The target was a gamma-glutamylcyclotransferase family protein from Bacillota.

Target sequence: MKEKIFVYGTLRKGMYNHELYLKDKNSFIGTGFVKGKLMTLKNKSYPALLLEGNDLILGEIHEVDNSIVDQLDELESYFGENNIDNEYNKIVCDIFDEDGQVIDQIPVYVYNIYNSANVKLLDAVIISGDFVKYSQNI

Starting binder, a nanobody numbered sequentially along its chain: EVQLQASGGGLVQPGGSLRLSCAASGITFSDYATSWYRQAPGKQREVVATILPSGSTIYQDSVEGRFTISRDMAKNTVYLQMNSLKPEDTAVYFCNAREQRSLEDSYWGQGTQVTVSS

Co-folded model of the target and the binder:
Amino acid sequence: MKEKIFVYGTLRKGMYNHELYLKDKNSFIGTGFVKGKLMTLKNKSYPALLLEGNDLILGEIHEVDNSIVDQLDELESYFGENNIDNEYNKIVCDIFDEDGQVIDQIPVYVYNIYNSANVKLLDAVIISGDFVKYSQNI
Amino acid sequence: EVQLQASGGGLVQPGGSLRLSCAASGITFSDYATSWYRQAPGKQREVVATILPSGSTIYQDSVEGRFTISRDMAKNTVYLQMNSLKPEDTAVYFCNAREQRSLEDSYWGQGTQVTVSS
């Protein structure tokens, strides 16, 4: 059984967690955007997506088996729907193309801003909305 | 101080088997994603197997069905059982432990050489 997931951070091609979790286990469908705000986290190597704002956040659509989704949930500290202890919530978001058209509705790991410890870690805005490009320039 | 000590490499004929060990001090493997990487001469280091804190495992396609990653929590040790070895498995093998939430908790062991004779 296969599922689509939209990834914008360390699971993108060229990033560390892509090699660990996705490489050779995925079908790459294409790129797209989610609307929101992409931020760094204090002393973390991975970003946070917030659904506030209207920045276009570049990401990738991958299709994977359900067993991979379970491993991604573990990576993202997603323990289930409506859990305050989640680091990231898994939320179905509109995915946009370059022309602003919605091309799919796909689960995305969105930073859990309802956890106050999480909010305290928010750092700087990644203005480009492109985590891979950001990571290459630091 | 955290230390990872990899051992168990050696020279083996094609079709043979080896078991690598990675013993840790200063951390408990149950809190870490633990991986075996390998690096062949002139190639980049690549991950071959990972065991997650949950016990779930991930394998590179080229080794799946031949290699098995496991851990012994009482000995705080992670193993890589390598069966049906091929000349292309020849490499230096490294263990790595990473807490996925912090760069400061990524640790590497010294390498151990595996040579599969041609």

All structures and binding effects described here were predicted by computation, and none is an experimental finding.

## Mutant 1: S56N and R101K

Binder Ser56, in CDR2, hydrogen-bonded to target Gln71, while Arg101, in CDR3, rested against target Tyr46. Editing both was predicted to be strongly deleterious. No reliable binding mode emerged, so neither edit could be singled out, and the starting design remained the running best.

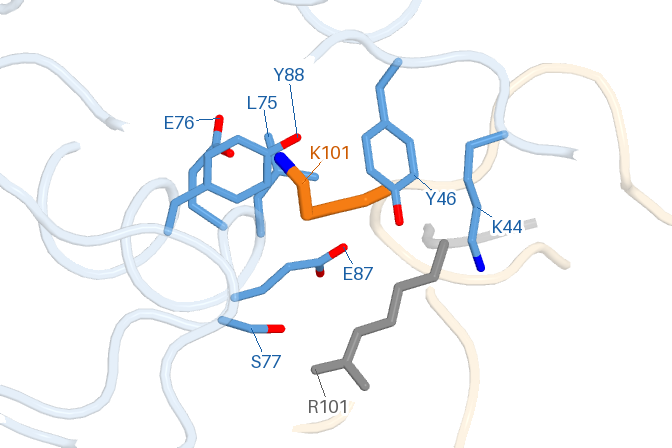
R101K, laid onto the earlier design's pose near target Tyr46 and Glu76, with the old side chain gray, the new one orange and target residues blue. Each close-up shows one of several predicted models, with close polar atoms joined by dashes; only those that persist from model to model count as bonds in the text.

## Mutant 2: Y59E, Q100M and R101L

The backbone of binder Tyr59, in CDR2, bonded to target Lys25. In CDR3, Gln100 hydrogen-bonded to target Tyr21 and touched Leu75, and Arg101 met target Tyr46. This mutant was a far poorer predicted binder and was dropped. Its placement was uncertain, though removing two polar CDR3 side chains may have contributed.

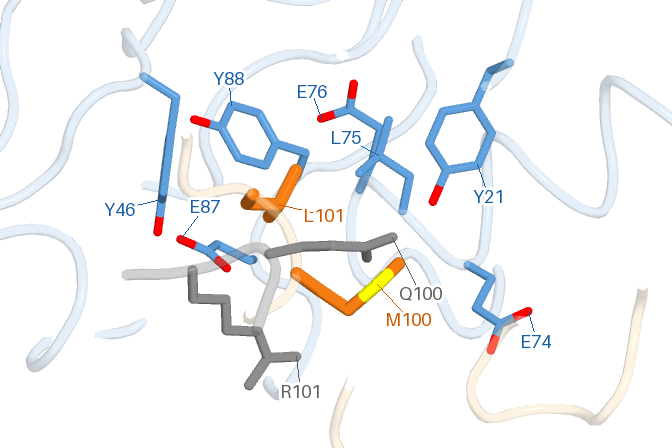
R101L and Q100M near target Tyr21, Tyr46 and Leu75.

## Mutant 3: S102N and L103I

In CDR3, Ser102 had no steady contact, and Leu103 lay against target Ser45. The edits were predicted to strengthen binding, giving a new running best. Asn102 hydrogen-bonded to the target backbone at Asn43 and Ser45 and to the Ser45 side chain, and touched Lys44. Ile103 packed against target Tyr16 and bonded to Ser45 through its backbone. An amide can both donate and accept hydrogen bonds, which probably suited this target loop.

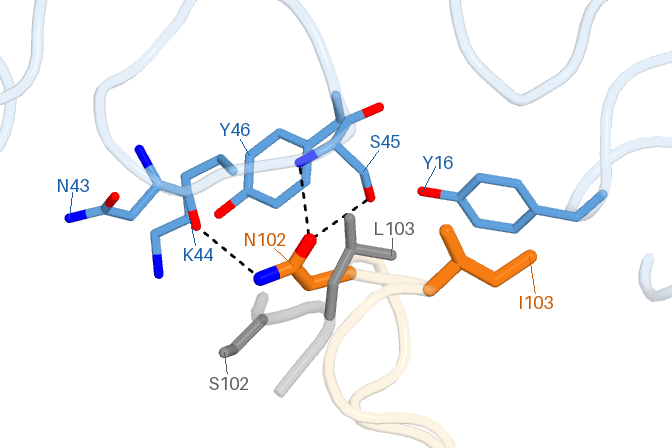
S102N and L103I near target Tyr16, Asn43 and Ser45.

## Mutant 4: Y59E, N102T and I103L

Binder Tyr59 held target Lys25 by a backbone bond, while Asn102 and Ile103 engaged the target's Ser45 loop. The combination was predicted to be deleterious and was discarded. Glu59 kept the backbone bond, but Thr102 only grazed the target, and Leu103 retained just the packing with target Tyr16. The lost loop bonds were a likely cause.

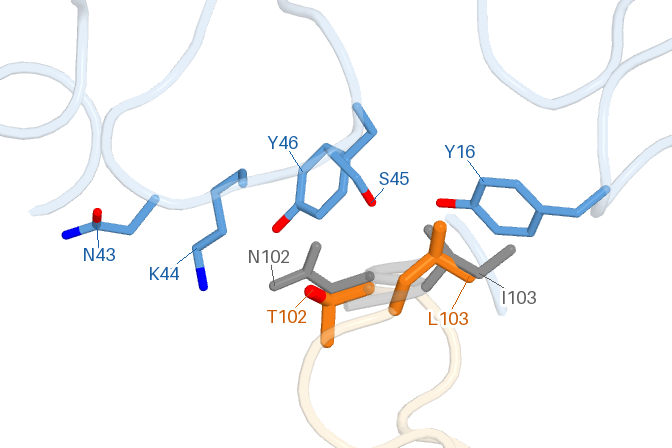
N102T and I103L near target Tyr16 and Ser45.

## Mutant 5: Q100N and R101K

Binder Gln100 bonded to target Tyr21 and touched Glu74 and Leu75. Arg101 by now had many target partners, including Tyr46, Ser77 and, through a salt bridge, Glu87. The mutant was a better predicted binder and became the running best. Asn100 kept the Tyr21 bond, while Lys101 formed a salt bridge with target Glu76 and packed against Tyr46, Leu75 and Tyr88. Shorter side chains may have fitted better here. R101K had also appeared in mutant 1, so its effect may have depended on the accompanying residues.

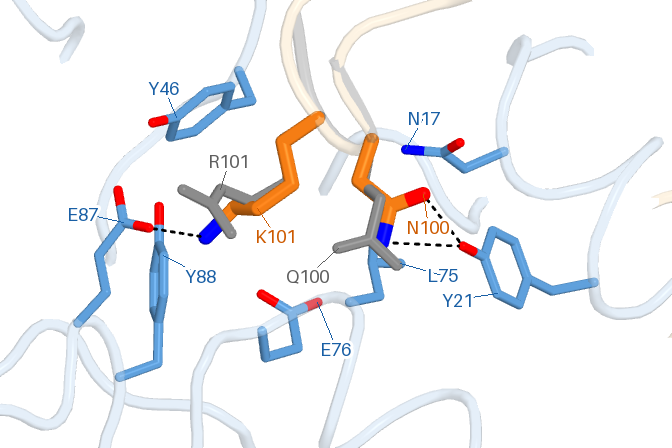
R101K and Q100N near target Tyr21, Tyr46 and Glu76.

## Mutant 6: R98Q and N100Q

In CDR3, Arg98 lay against target Tyr16 and Leu20, and Asn100 bonded to target Tyr21. These edits were predicted to weaken binding and were not kept. Both glutamines merely brushed the target, suggesting a cost from lost packing, the missing Tyr21 bond, or both.

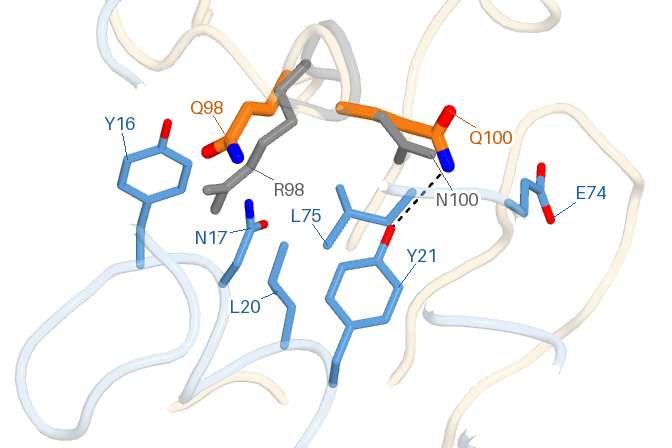
N100Q and R98Q near target Tyr16, Leu20 and Tyr21.

## Mutant 7: S54R, I58V and R98G

In CDR2, Ser54 bonded to target Glu74 through both backbone and side chain, and Ile58 packed against target Tyr21, Lys25 and Gln71. Binder Arg98 covered target Tyr16 and Leu20. The mutant was rejected as a much poorer predicted binder. It had no dependable pose, perhaps because three contact sites changed at once.

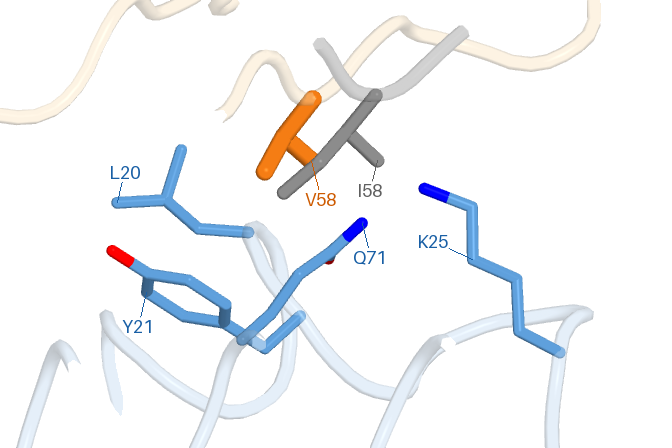
I58V near target Tyr21, Lys25 and Gln71.

## Mutant 8: T50V and N100M

Thr50, in CDR2, skimmed target Leu20, while binder Asn100 bonded to target Tyr21 and touched Leu75. The pair was predicted to be deleterious, leaving the running best unchanged. Val50 made similarly faint contact. Met100 packed against target Glu74 and Leu75 but lacked the hydrogen bond, hinting that this position preferred a polar group.

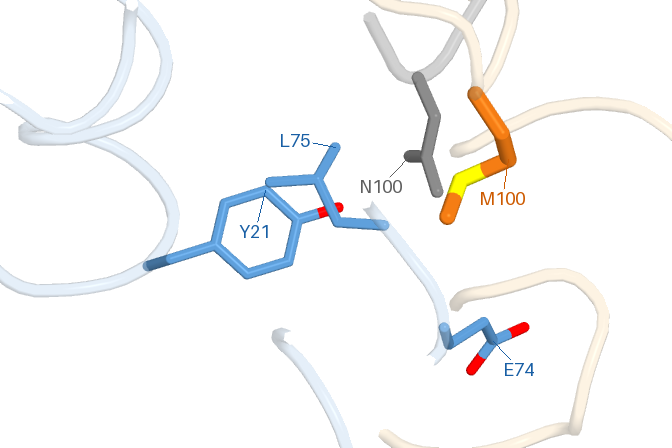
N100M near target Tyr21, Glu74 and Leu75.

## Mutant 9: L52P and S56H

Leu52, in CDR2, nestled against target Tyr21, Gln71 and Glu74, and binder Ser56 bonded to Gln71. The edits were predicted to weaken binding greatly and were abandoned. The complex could not be modelled with confidence. Proline may have distorted the loop, or histidine may have been too bulky.

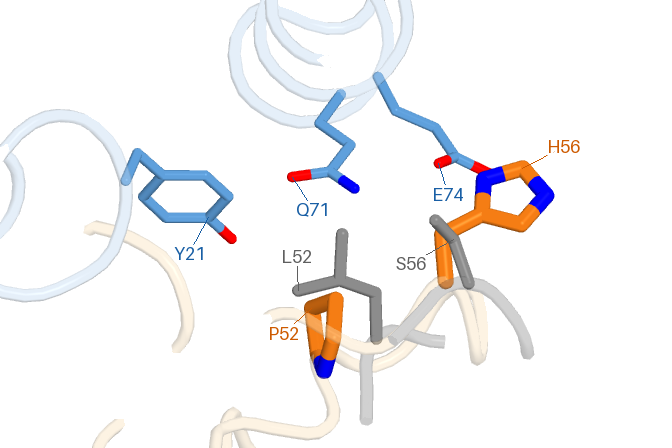
L52P and S56H near target Tyr21, Gln71 and Glu74.

## Mutant 10: S54K, S56N and I103F

Binder Ser54 and Ser56 bonded to target Glu74 and Gln71, respectively, and Ile103 contacted target Tyr16 and Ser45. This set was predicted to be severely deleterious and was not retained. No trustworthy pose was found. All three replacements were larger, so crowding was one possible explanation.

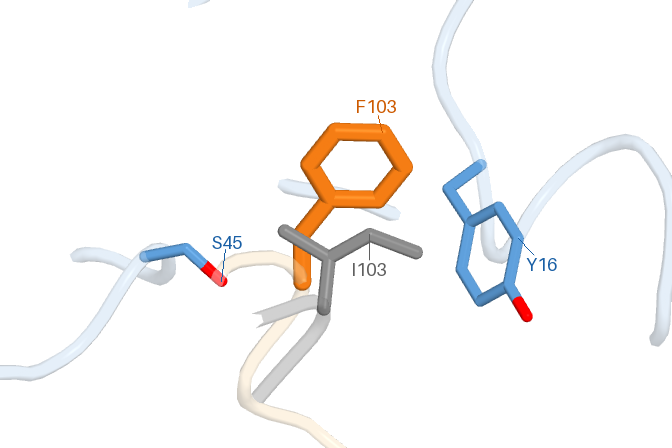
I103F near target Tyr16 and Ser45.

## Mutant 11: P53R and E104I

Pro53, in CDR2, lightly touched target Glu74, as Glu104, in CDR3, did target Asn43. The edits were predicted to be beneficial and entered the running best. Arg53 bonded to Glu74 through its backbone, plausibly using the amide hydrogen that proline lacks. Ile104 packed along target Asn43, Lys44 and Ser45, and binder Asn100 gained a bond to the backbone of target Leu75. Either edit could have supplied the gain.

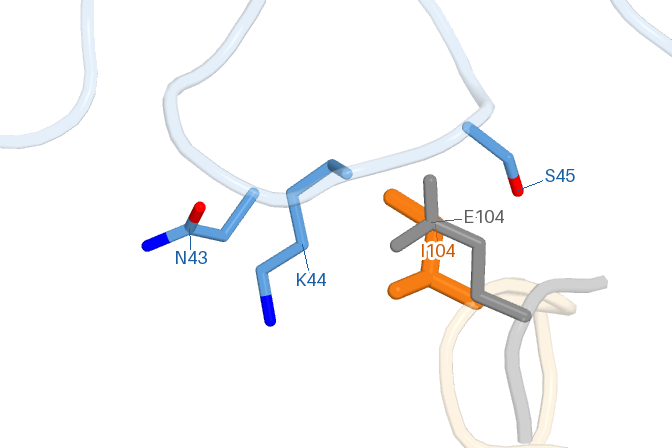
E104I near target Asn43, Lys44 and Ser45.

## Mutant 12: N100Q, N102S and I103L

Binder Asn100 bonded to target Leu75, Asn102 to target Asn43 and Ser45, and Ile103 contacted target Tyr16 and Ser45. Restoring the starting residues gave a far poorer predicted binder, which was set aside. It lacked a credible pose, consistent with these CDR3 residues jointly anchoring the interface.

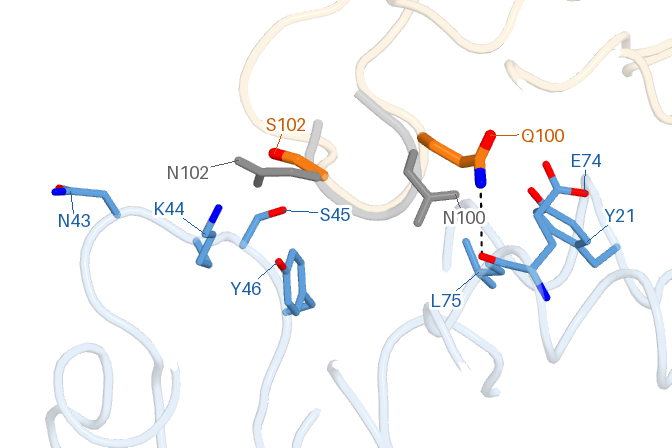
N100Q and N102S near target Asn43, Ser45 and Leu75.

## Mutant 13: R98M and D105N

Binder Arg98 packed against target Tyr16 and bonded to Asn17, whereas Asp105, also in CDR3, had no lasting contact. The edits were predicted to be neutral, and the running best stood. Met98 kept the Tyr16 packing and Asn105 stayed uninvolved, so the Asn17 bond seemed dispensable.

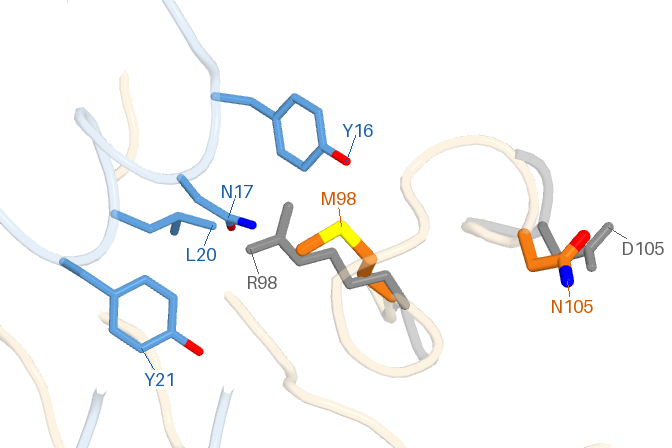
R98M and D105N, with target Tyr16 and Asn17.

## Mutant 14: A33V, T34V and R98M

Ala33 and Thr34, in CDR1, made no steady target contact, while binder Arg98 engaged target Tyr16 and Asn17. Together the edits were predicted to strengthen binding, and all were carried forward. Met98 again packed against Tyr16, Val33 grazed target Tyr21, and Val34 remained out of contact. These contacts did not explain the gain, although mutant 13 suggested that R98M was not its main source.

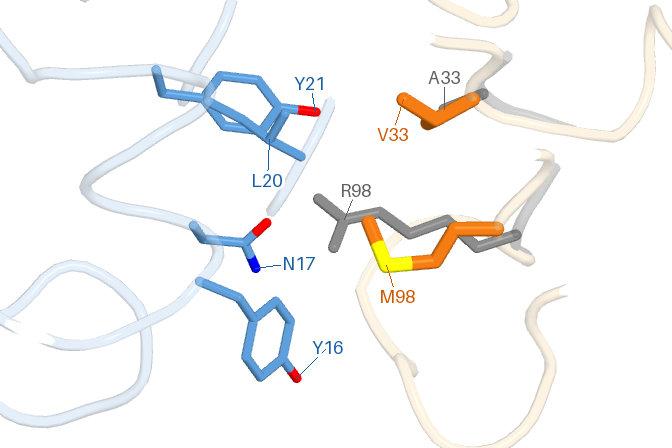
R98M and A33V near target Tyr16 and Tyr21.

## Mutant 15: L52Y and I104P

Binder Leu52 sat against target Tyr21, Gln71 and Glu74, and Ile104 against target Lys44 and Ser45. The mutant was a much poorer predicted binder and was discarded. Tyr52 bonded to the backbone of target Leu20, and Pro104 met target Tyr16 instead of the loop. The binder shifted, losing the backbone bonds from Arg53 to target Glu74 and from Thr57 to target Gln71. Those losses probably outweighed the new contacts.

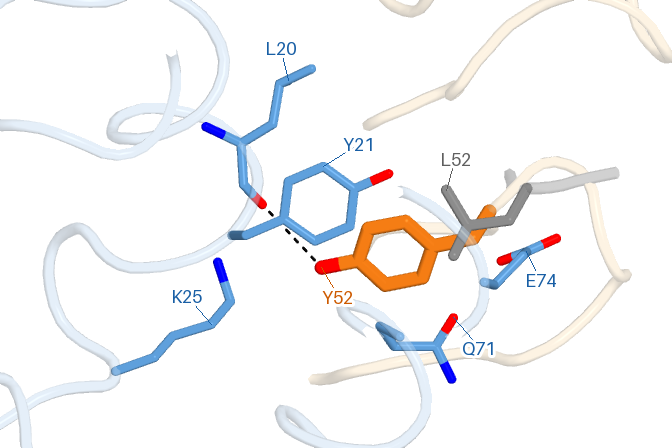
L52Y near target Leu20, Tyr21 and Gln71.

## Mutant 16: V33I and I104V

Binder Val33 brushed target Tyr21, and Ile104 lay along target Lys44 and Ser45. These edits were predicted to be strongly deleterious and were not adopted. Ile33 still only brushed Tyr21, while Val104 kept Ser45 but lost Lys44. Such small contact changes did not account for so large an effect.

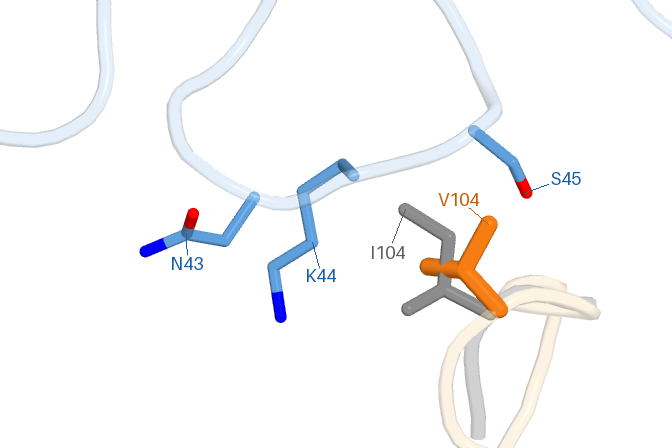
I104V near target Asn43, Lys44 and Ser45.

## What the predictions favored

The overall best was mutant 14, a far better predicted binder than the start, with a confidently modelled interface. It carried A33V, T34V, P53R, R98M, Q100N, R101K, S102N, L103I and E104I.

Final sequence: EVQLQASGGGLVQPGGSLRLSCAASGITFSDYVVSWYRQAPGKQREVVATILRSGSTIYQDSVEGRFTISRDMAKNTVYLQMNSLKPEDTAVYFCNAMENKNIIDSYWGQGTQVTVSS

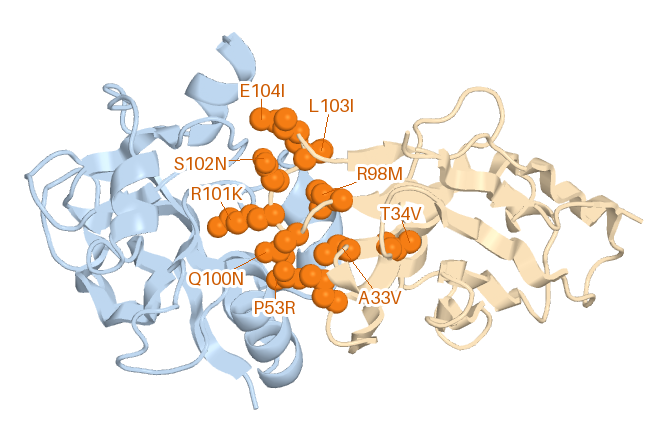
The whole final complex, with the target pale blue, the binder pale orange and side chains that differ from the start as orange spheres.

The predictions favored two main contact regions, though edits always came in groups, leaving individual preferences as inferences. Against target Tyr21, Gln71 and Glu74, CDR2 did best with aliphatic Leu52 and Ile58, small hydrogen-bonding serines at 54 and 56, and a backbone free to bond at 53. Framework Val47 added packing against target Glu19 and Leu20, and Asp61 a salt bridge with target Lys25.

In CDR3, the predictions favored a short amide at 100 beside target Leu75, a positive charge at 101 near target Glu76, and asparagine at 102 bonding to the target's Asn43 to Ser45 loop. Isoleucines at 103 and 104 packed against target Tyr16 and that loop, and either methionine or arginine served at 98. Changes to avoid, on these predictions, were enlarging the CDR2 serines, placing proline or tyrosine at 52, lengthening residue 100, and giving up Asn102 or either CDR3 isoleucine.